The target is a BEN domain-containing protein from Allacma fusca, possibly just one domain of it: MTIFARNLFRRVFSSEDISGHSLTGRRSTSLQNHVPLPSVDPLKRDAVIEFCLKTHGYEISASSSKKFLRKRKSAKTSIIKSLSDYIREENSKLKAF

The starting binder is an antibody Fv, with a heavy chain (HC) and a light chain (LC): VH: EVQLVESGGGLVQPGGSLRLSCATSGYISSDSQIHWVRQAPGKGLEWVASILPSDGITNYNQRFKGRFTISLDKSKRTAYLQMNSLRAEDTAVYYCASGDDNDFDYWGQGTLVTVSS VL: DIQMTQSPSSLSASVGDRVTITCRASQSITTLGYSDLHWYQQKPGKAPKVLISYASYLDSGVPSRFSGSGSGTDFTLTISSLQPEDFATYYCQHDGQDGSTFGQGTKVEIK

The two are predicted to dock like this:
Amino acid sequence: MTIFARNLFRRVFSSEDISGHSLTGRRSTSLQNHVPLPSVDPLKRDAVIEFCLKTHGYEISASSSKKFLRKRKSAKTSIIKSLSDYIREENSKLKAF
Amino acid sequence: EVQLVESGGGLVQPGGSLRLSCATSGYISSDSQIHWVRQAPGKGLEWVASILPSDGITNYNQRFKGRFTISLDKSKRTAYLQMNSLRAEDTAVYYCASGDDNDFDYWGQGTLVTVSS
Amino acid sequence: DIQMTQSPSSLSASVGDRVTITCRASQSITTLGYSDLHWYQQKPGKAPKVLISYASYLDSGVPSRFSGSGSGTDFTLTISSLQPEDFATYYCQHDGQDGSTFGQGTKVEIK
Repeated sequence: MTIFARNLFRRVFSSEDISGHSLTGRRSTSLQNHVPLPSVDPLKRDAVIEFCLKTHGYEISASSSKKFLRKRKSAKTSIIKSLSDYIREENSKLKAF
Repeated sequence: EVQLVESGGGLVQPGGSLRLSCATSGYISSDSQIHWVRQAPGKGLEWVASILPSDGITNYNQRFKGRFTISLDKSKRTAYLQMNSLRAEDTAVYYCASGDDNDFDYWGQGTLVTVSS
Repeated sequence: DIQMTQSPSSLSASVGDRVTITCRASQSITTLGYSDLHWYQQKPGKAPKVLISYASYLDSGVPSRFSGSGSGTDFTLTISSLQPEDFATYYCQHDGQDGSTFGQGTKVEIK
């Protein structure tokens, strides 16, 4: 699932799209002074995430149980973490070292 | 049974600081965020901040411009909201919320913060 | 940065009336049929209570007279036959990856 998400993400976002950006724009520091990077295009990002969930059987319906919804949330969190790590890895490669 | 209990509200002068606590009990998924939401007297709900227990990632309403900081002590199962440089308009009931599938399935009773001279 | 606008800000209706509350997002919040849009009821002096999740998923124990619909930017909460216990303020909420936003609320008063 997360490999699928990364492969789809690469097809949708170029190196230029992710340079100087984060997946969600969230702050990663606890108290002060770290300014978060701007998020990538949220429409494309959310489409990648939701398509990955749909393809792996996590589509919400009127018959969805509480247990299913909890599993879906866990899967979504895993996708988001994998894509965030991917952007960080790619941005590290773009720095001159 | 899931319970959230806020504490630490009270009267504080403008420019002062206050730390709110949200003690959690029962099962809450580490993949579910813990949120702070406030409500000024006679006004609507305003989202303040959230923290994801699994990785400690935080998110903030930019209206507060870094004056408020959310944190989590996993060992005490307690989230905190540190509020600095308080203003009269920060007077509100502060709720914490979390859940299983919707992060807002469970709400605390709220704690009142009054910012007045 | 998504804004949520509710309409009306308040309304008065009689018991048995059909009540409709709308919520408009400043941009589409629907992706492949998925909308992270939720509805809450708040009675005076109480914390909010979830009614509807994901635009149309009725929460456990909520009466079937409540329903939700919509997609894109326009969402609707409907009470098919208003009851005296439905006197409350109703909020829509978008819970996005970048943060959460509540509508300003709709106060429902019983005539």

The site is largely helical and rich in positive charge. Aspartates in HC CDR3 pair with target Lys66, Arg70 and Lys73, HC CDR2 meets a loop at Arg26 and Arg27, and LC CDR1 lies against the helix bearing Glu50 and Phe51. Antibody residues always carry HC or LC, and unprefixed residues are the target's. Numbering is sequential along each chain. All structures and binding effects here come from computation, not measurement.

What does HC p.Asp101Trp + LC p.Thr31His do to the starting design?

Prediction: The pair is predicted to be very harmful. HC Asp101 forms a salt bridge with Lys66, while LC Thr31 nestles against Asp46, Ala47 and Glu50. With both enlarged, the antibody cannot be placed reliably, and either substitution could be responsible.

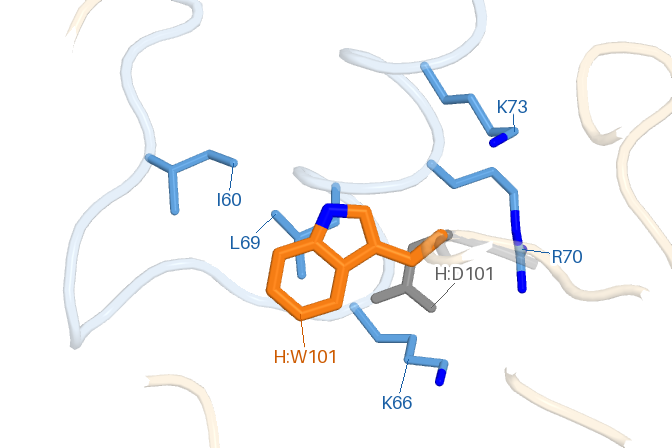
HC p.Asp101Trp is overlaid on the starting pose near Lys66, Leu69 and Lys73, with the old side chain gray, the new one orange and target residues blue. In every panel, a dashed line is a polar contact in that particular model; the text goes by what most predictions agree on, which may be fewer bonds.

How about HC p.Asp31Ala + LC p.Leu32Asn + LC p.Asp98Ser?

Prediction: This mutant is also predicted to be very harmful, and its pose is uncertain. It replaces a hydrogen-bond partner of Ser74, a hydrophobic neighbor of Glu50 and Phe51, and a salt-bridge partner of Arg45, so the cost cannot be traced to one position.

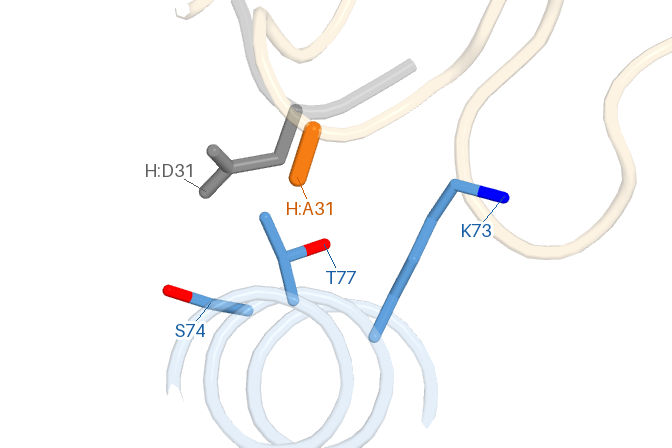
HC p.Asp31Ala is overlaid on the starting pose beside Ser74 and Thr77.

What happens with HC p.Tyr27Phe?

Prediction: Removing this CDR1 hydroxyl is predicted to be harmful, and no dependable pose emerges. HC Tyr27 has no stable target contact in the starting design, so the contacts do not explain the result.

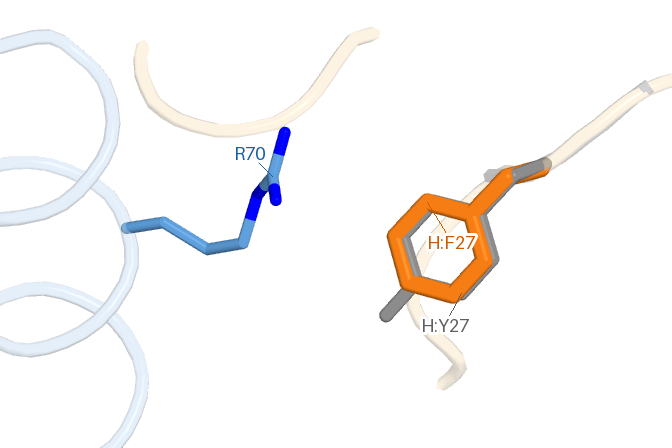
HC p.Tyr27Phe is overlaid on the starting pose near Arg70.

How does HC p.Ser32Thr + HC p.Asp105Tyr fare?

Prediction: Together they are predicted to be very harmful. The original residues only graze Lys73 and Lys66, respectively, yet the mutant has no convincing placement. Added bulk or lost negative charge might matter, but such light contacts reveal little.

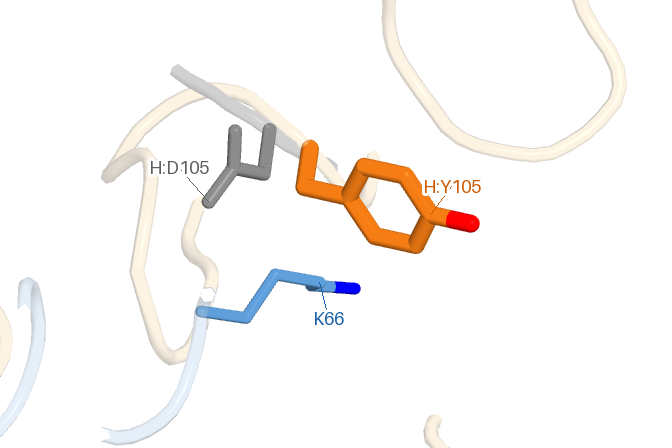
HC p.Asp105Tyr is shown with Lys66.

What about HC p.Asp101Phe?

Prediction: It is predicted to be helpful, and this mutant becomes the current lead. The ring gives up the Lys66 salt bridge but still rests against Lys66 and Leu69. Lys73 loses its hydrogen bond to this position and gains bonds to HC Ser32 and the HC Gly99 backbone. Leucine and the hydrocarbon stem of lysine plausibly make a good seat for a phenyl ring.

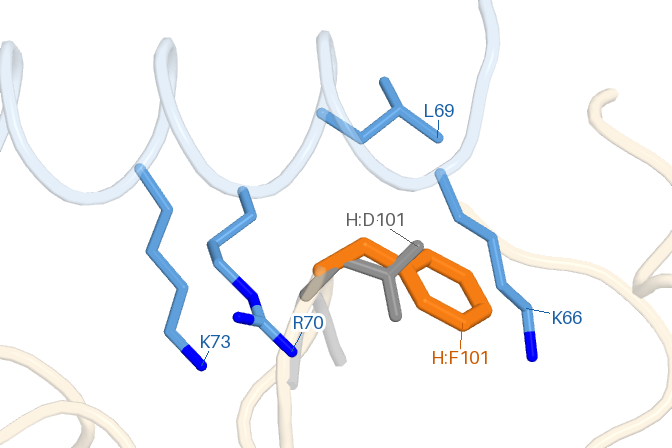
HC p.Asp101Phe appears among Lys66, Leu69, Arg70 and Lys73.

What does LC p.Leu32Arg do to the current lead?

Prediction: Arginine here is predicted to be very harmful. The leucine lies against Glu50 and Phe51, and replacing it leaves the pose unresolved. Although Glu50 offers an opposite charge, this spot seems to prefer compact hydrophobic packing.

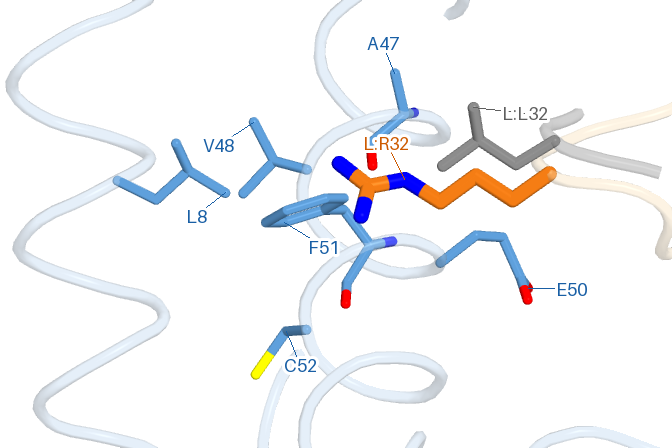
LC p.Leu32Arg is overlaid on the lead's pose near Glu50 and Phe51.

And HC p.Tyr27Gln?

Prediction: The substitution is predicted to be harmless, but brings no gain and is not kept. In the current lead the tyrosine leans on Arg70, whereas glutamine makes no lasting contact. That packing appears dispensable, which leaves the earlier phenylalanine result, on a different background, unexplained.

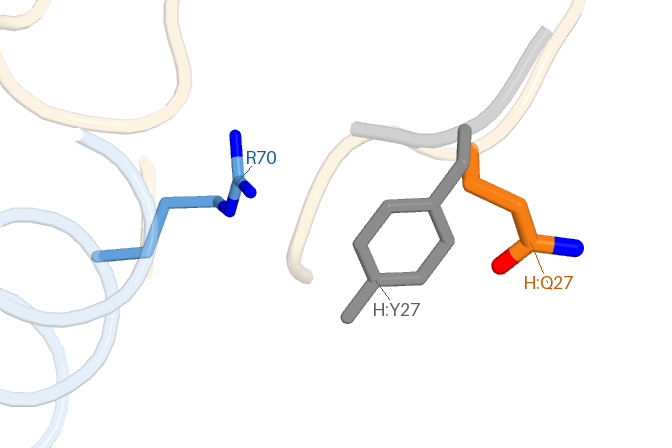
HC p.Tyr27Gln is shown with Arg70.

What follows from LC p.Tyr54Leu?

Prediction: This CDR2 substitution is predicted to be harmful. Tyrosine sits against Ile60, which leucine hardly reaches. The hydrogen bonds from HC Ser32 and HC Gly99 to Lys73 also disappear, as does the contact of HC Phe101 with Lys66. The ring may help position the neighboring HC loops in this pose.

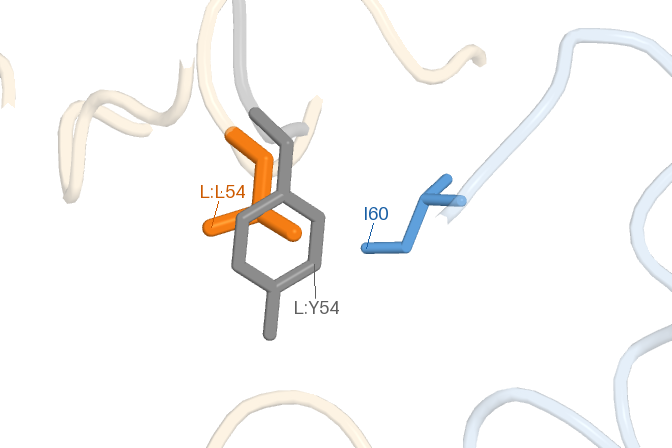
LC p.Tyr54Leu appears beside Ile60.

How does LC p.Tyr34Gln compare?

Prediction: Glutamine is predicted to be harmful. The tyrosine hydrogen-bonds to Glu59 and touches both Glu59 and Ile60. Its replacement contacts Glu50 and Ile60 without that bond, and HC Phe101 slips off Lys66. A flexible amide apparently supports this surface less well than a broad ring with a hydroxyl.

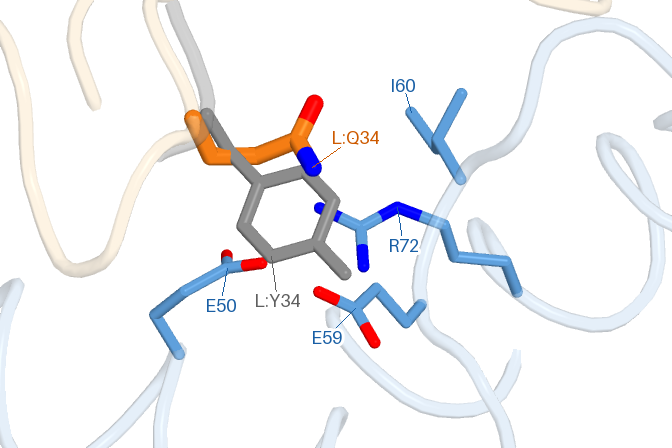
LC p.Tyr34Gln is drawn with Glu50, Glu59, Ile60 and Arg72.

What comes of HC p.Ser32Asp + LC p.Gly96Asp?

Prediction: The two aspartates are predicted to be very harmful, leaving no trustworthy pose. In the current lead, HC Ser32 hydrogen-bonds to Lys73 and LC Gly96 brushes Arg26. Acids look like natural partners for both, but they may not fit, and replacing glycine can strain a loop.

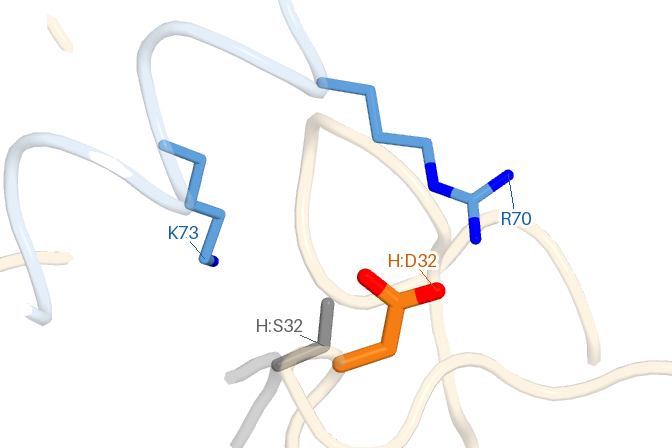
HC p.Ser32Asp is shown near Arg70 and Lys73.

What is the effect of HC p.Asp100Leu + HC p.Asn102His + LC p.Asp98Lys?

Prediction: The trio is predicted to be very harmful and cannot be placed with confidence. It removes the acids paired with Arg70 and Arg45 and alters HC Asn102, whose backbone bonds to Lys73. Repulsion between the new lysine and Arg45 is one possible contributor.

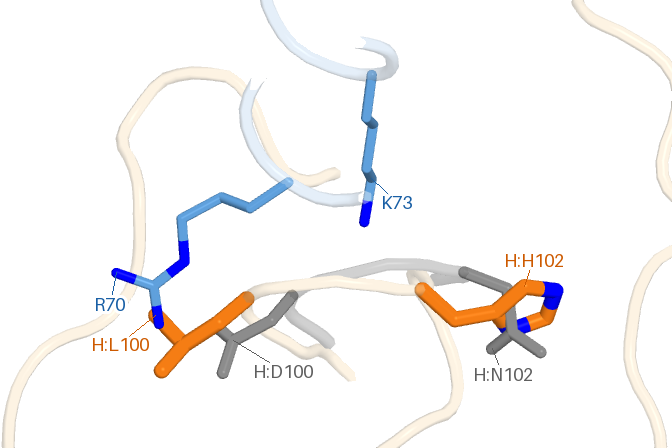
HC p.Asp100Leu + HC p.Asn102His is overlaid on the lead's pose near Arg70 and Lys73.

How about HC p.Asp55Thr + LC p.Leu32Val + LC p.Tyr54Lys?

Prediction: Overall it is predicted to be harmless, and the current lead stays. The antibody sits differently, however. LC Val32 meets Ser78 instead of Glu50 and Phe51, LC Lys54 has no steady partner in place of Ile60, and HC position 55 moves from near Lys81 to skim Ile60, Ser61, Ser64 and Leu69. The result therefore says little about what the original pose tolerates.

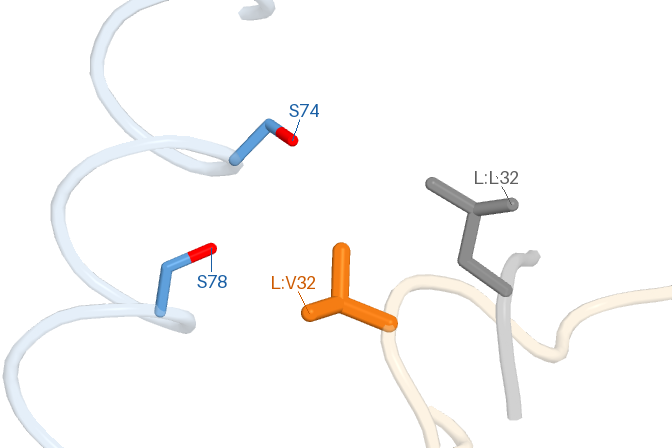
LC p.Leu32Val is shown near Ser74 and Ser78, with the lead overlaid on the mutant's pose.

What happens with HC p.Thr58Val + HC p.Asn102Ile + LC p.Asp59Phe?

Prediction: This set is predicted to be harmless, about level with the current lead, and is not carried forward. HC Val58 keeps the backbone hydrogen bond with Arg27 and adds packing against Arg27 and Thr29. Meanwhile, Lys73 loses its bonds to HC positions 32 and 102, and Lys66 its salt bridge with LC Asp59. Gains and losses may cancel.

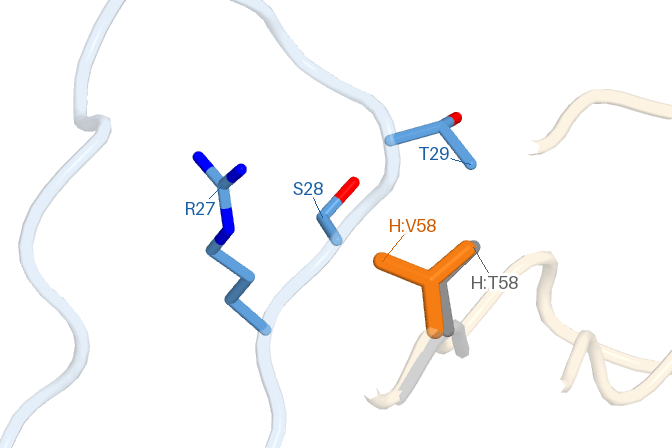
HC p.Thr58Val appears alongside Arg27, Ser28 and Thr29.

How does HC p.Asp31Tyr + HC p.Ser54Tyr + LC p.Asp98Tyr fare?

Prediction: The three tyrosines are predicted to be very harmful, and no clear pose remains. HC Asp31 bonds to Ser74, HC Ser54 lies at the edge of Thr77 and Lys81, and LC Asp98 pairs with Arg45. Large rings may crowd one or more of these polar spots.

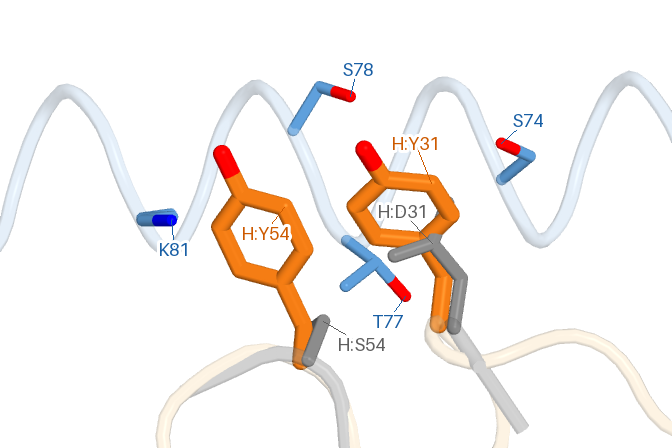
HC p.Asp31Tyr + HC p.Ser54Tyr is overlaid on the lead's pose near Ser74, Thr77 and Lys81.

What about HC p.Gly99Gln + HC p.Asp100Glu + LC p.Thr31Asn?

Prediction: This mutant is predicted to be very harmful, with an unreliable placement. The original residues supply a backbone bond to Lys73, a salt bridge with Arg70 and packing around Ala47. Charge is preserved, so loop shape or side-chain fit is the likelier problem, though no substitution is isolated.

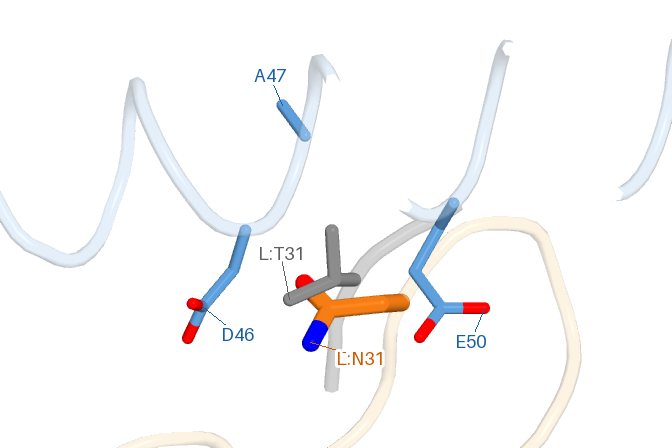
LC p.Thr31Asn is drawn with Asp46, Ala47 and Glu50.

What comes of HC p.Ile57Asp + HC p.Phe101Tyr + LC p.Asp98Ser?

Prediction: The combination is predicted to be helpful, and all three substitutions enter the current lead. HC Asp57 stays against Arg26 and Ser28 and adds a salt bridge with Arg88. HC Tyr101 retains the packing with Lys66 and Leu69, while LC Ser98 trades the Arg45 salt bridge for a hydrogen bond to the Thr24 backbone. Bonds from HC Ser32 and HC Gly99 to Lys73, and from HC Gly56 to Thr29, are lost. An acid among arginines is a plausible benefit, but the credit belongs to the set.

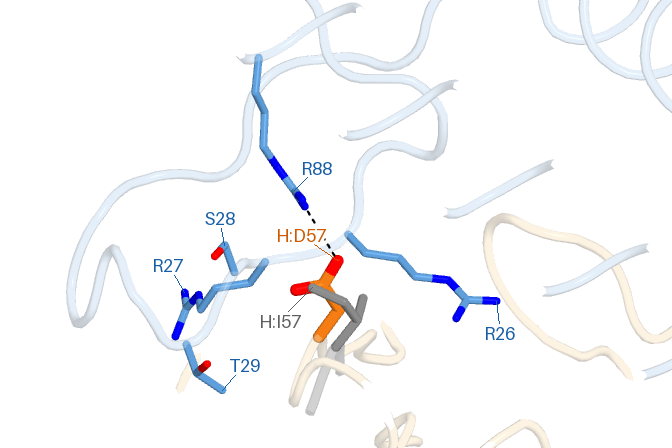
HC p.Ile57Asp is shown with Arg26, Ser28 and Arg88.

What does HC p.Ser54Glu + LC p.Leu32Gly do?

Prediction: It is predicted to be very harmful. HC Glu54, like the serine, only skims Thr77 and Lys81, while LC Gly32 has no side chain to cover Glu50 and Phe51. LC Tyr57 gains contact with Lys66, but HC Asp31 loses a backbone bond to Thr77. The missing leucine is the likelier cause, although the pair cannot prove it.

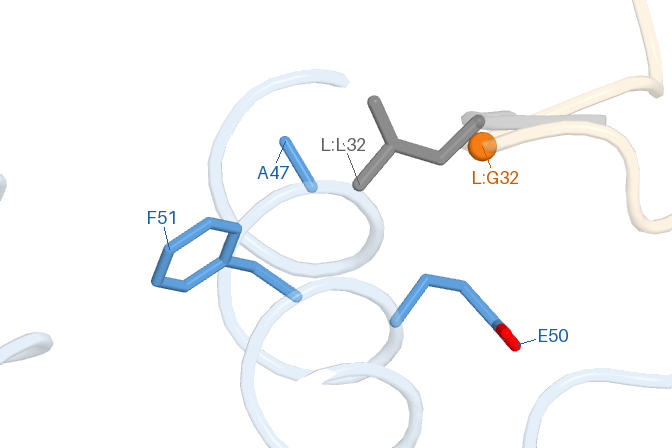
LC p.Leu32Gly appears near Ala47, Glu50 and Phe51.

How does HC p.Asp100Trp + LC p.Gln97Met compare?

Prediction: This pair is predicted to be helpful and is kept. In the current lead, HC Asp100 touches Arg70 without its earlier salt bridge, and tryptophan preserves that contact. LC Met97 keeps the glutamine's contacts with Thr24 and Arg45 and its backbone bond to Arg26, and also reaches Ile49 and Ile80. Methionine suits those nonpolar residues, and an aromatic face can suit arginine, so either or both may contribute.

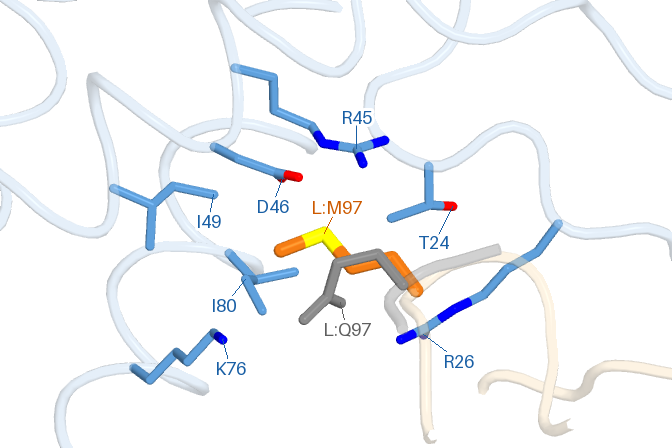
LC p.Gln97Met is drawn with Thr24, Arg26, Arg45, Ile49 and Ile80.

That mutant is the best design overall and is predicted to be far better than the start. Relative to the starting sequence, it carries HC p.Ile57Asp + HC p.Asp100Trp + HC p.Asp101Tyr + LC p.Gln97Met + LC p.Asp98Ser.

Its sequence is: VH: EVQLVESGGGLVQPGGSLRLSCATSGYISSDSQIHWVRQAPGKGLEWVASILPSDGDTNYNQRFKGRFTISLDKSKRTAYLQMNSLRAEDTAVYYCASGWYNDFDYWGQGTLVTVSS VL: DIQMTQSPSSLSASVGDRVTITCRASQSITTLGYSDLHWYQQKPGKAPKVLISYASYLDSGVPSRFSGSGSGTDFTLTISSLQPEDFATYYCQHDGMSGSTFGQGTKVEIK

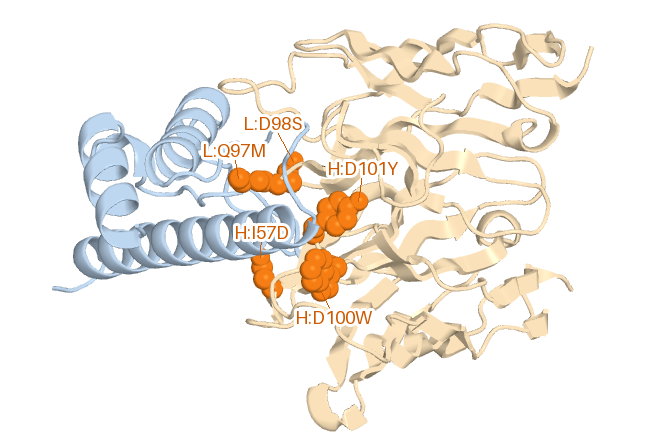
The whole final complex shows the target in pale blue, the binder in pale orange and side chains that differ from the start as orange spheres.

What does this target want from a binder? Despite the site's positive charge, the predictions favor nonpolar packing with selectively placed acids. In the confidently modelled final interface, HC Tyr101 covers Lys66 and Leu69, HC Trp100 lies on Arg70, and LC Met97 reaches Ile49 and Ile80. A single aromatic ring at HC position 101 has the clearest support, since phenylalanine helps on its own. The other gains come in combinations.

Around these, the predictions favor HC Asp103 facing Lys73, HC Asp31 bonding to Ser74, and HC Asp57, whose salt bridge in the final model is with Arg26. HC Asn59 and HC Tyr60 hold the Arg27 backbone. LC Asp59 pairs with Lys66 but appears replaceable, as does the starting salt bridge to Arg45.

For this pose, the predictions also favor keeping hydrophobic LC Leu32 against Glu50 and Phe51, and the rings of LC Tyr34 and LC Tyr54 against Ile60. They argue against arginine at LC position 32 and against shrinking either tyrosine. More tentatively, because the evidence comes only from combined substitutions, they disfavor enlarging LC Thr31 or HC Ser32, replacing HC Asp31, and adding side chains at HC Gly99 or LC Gly96.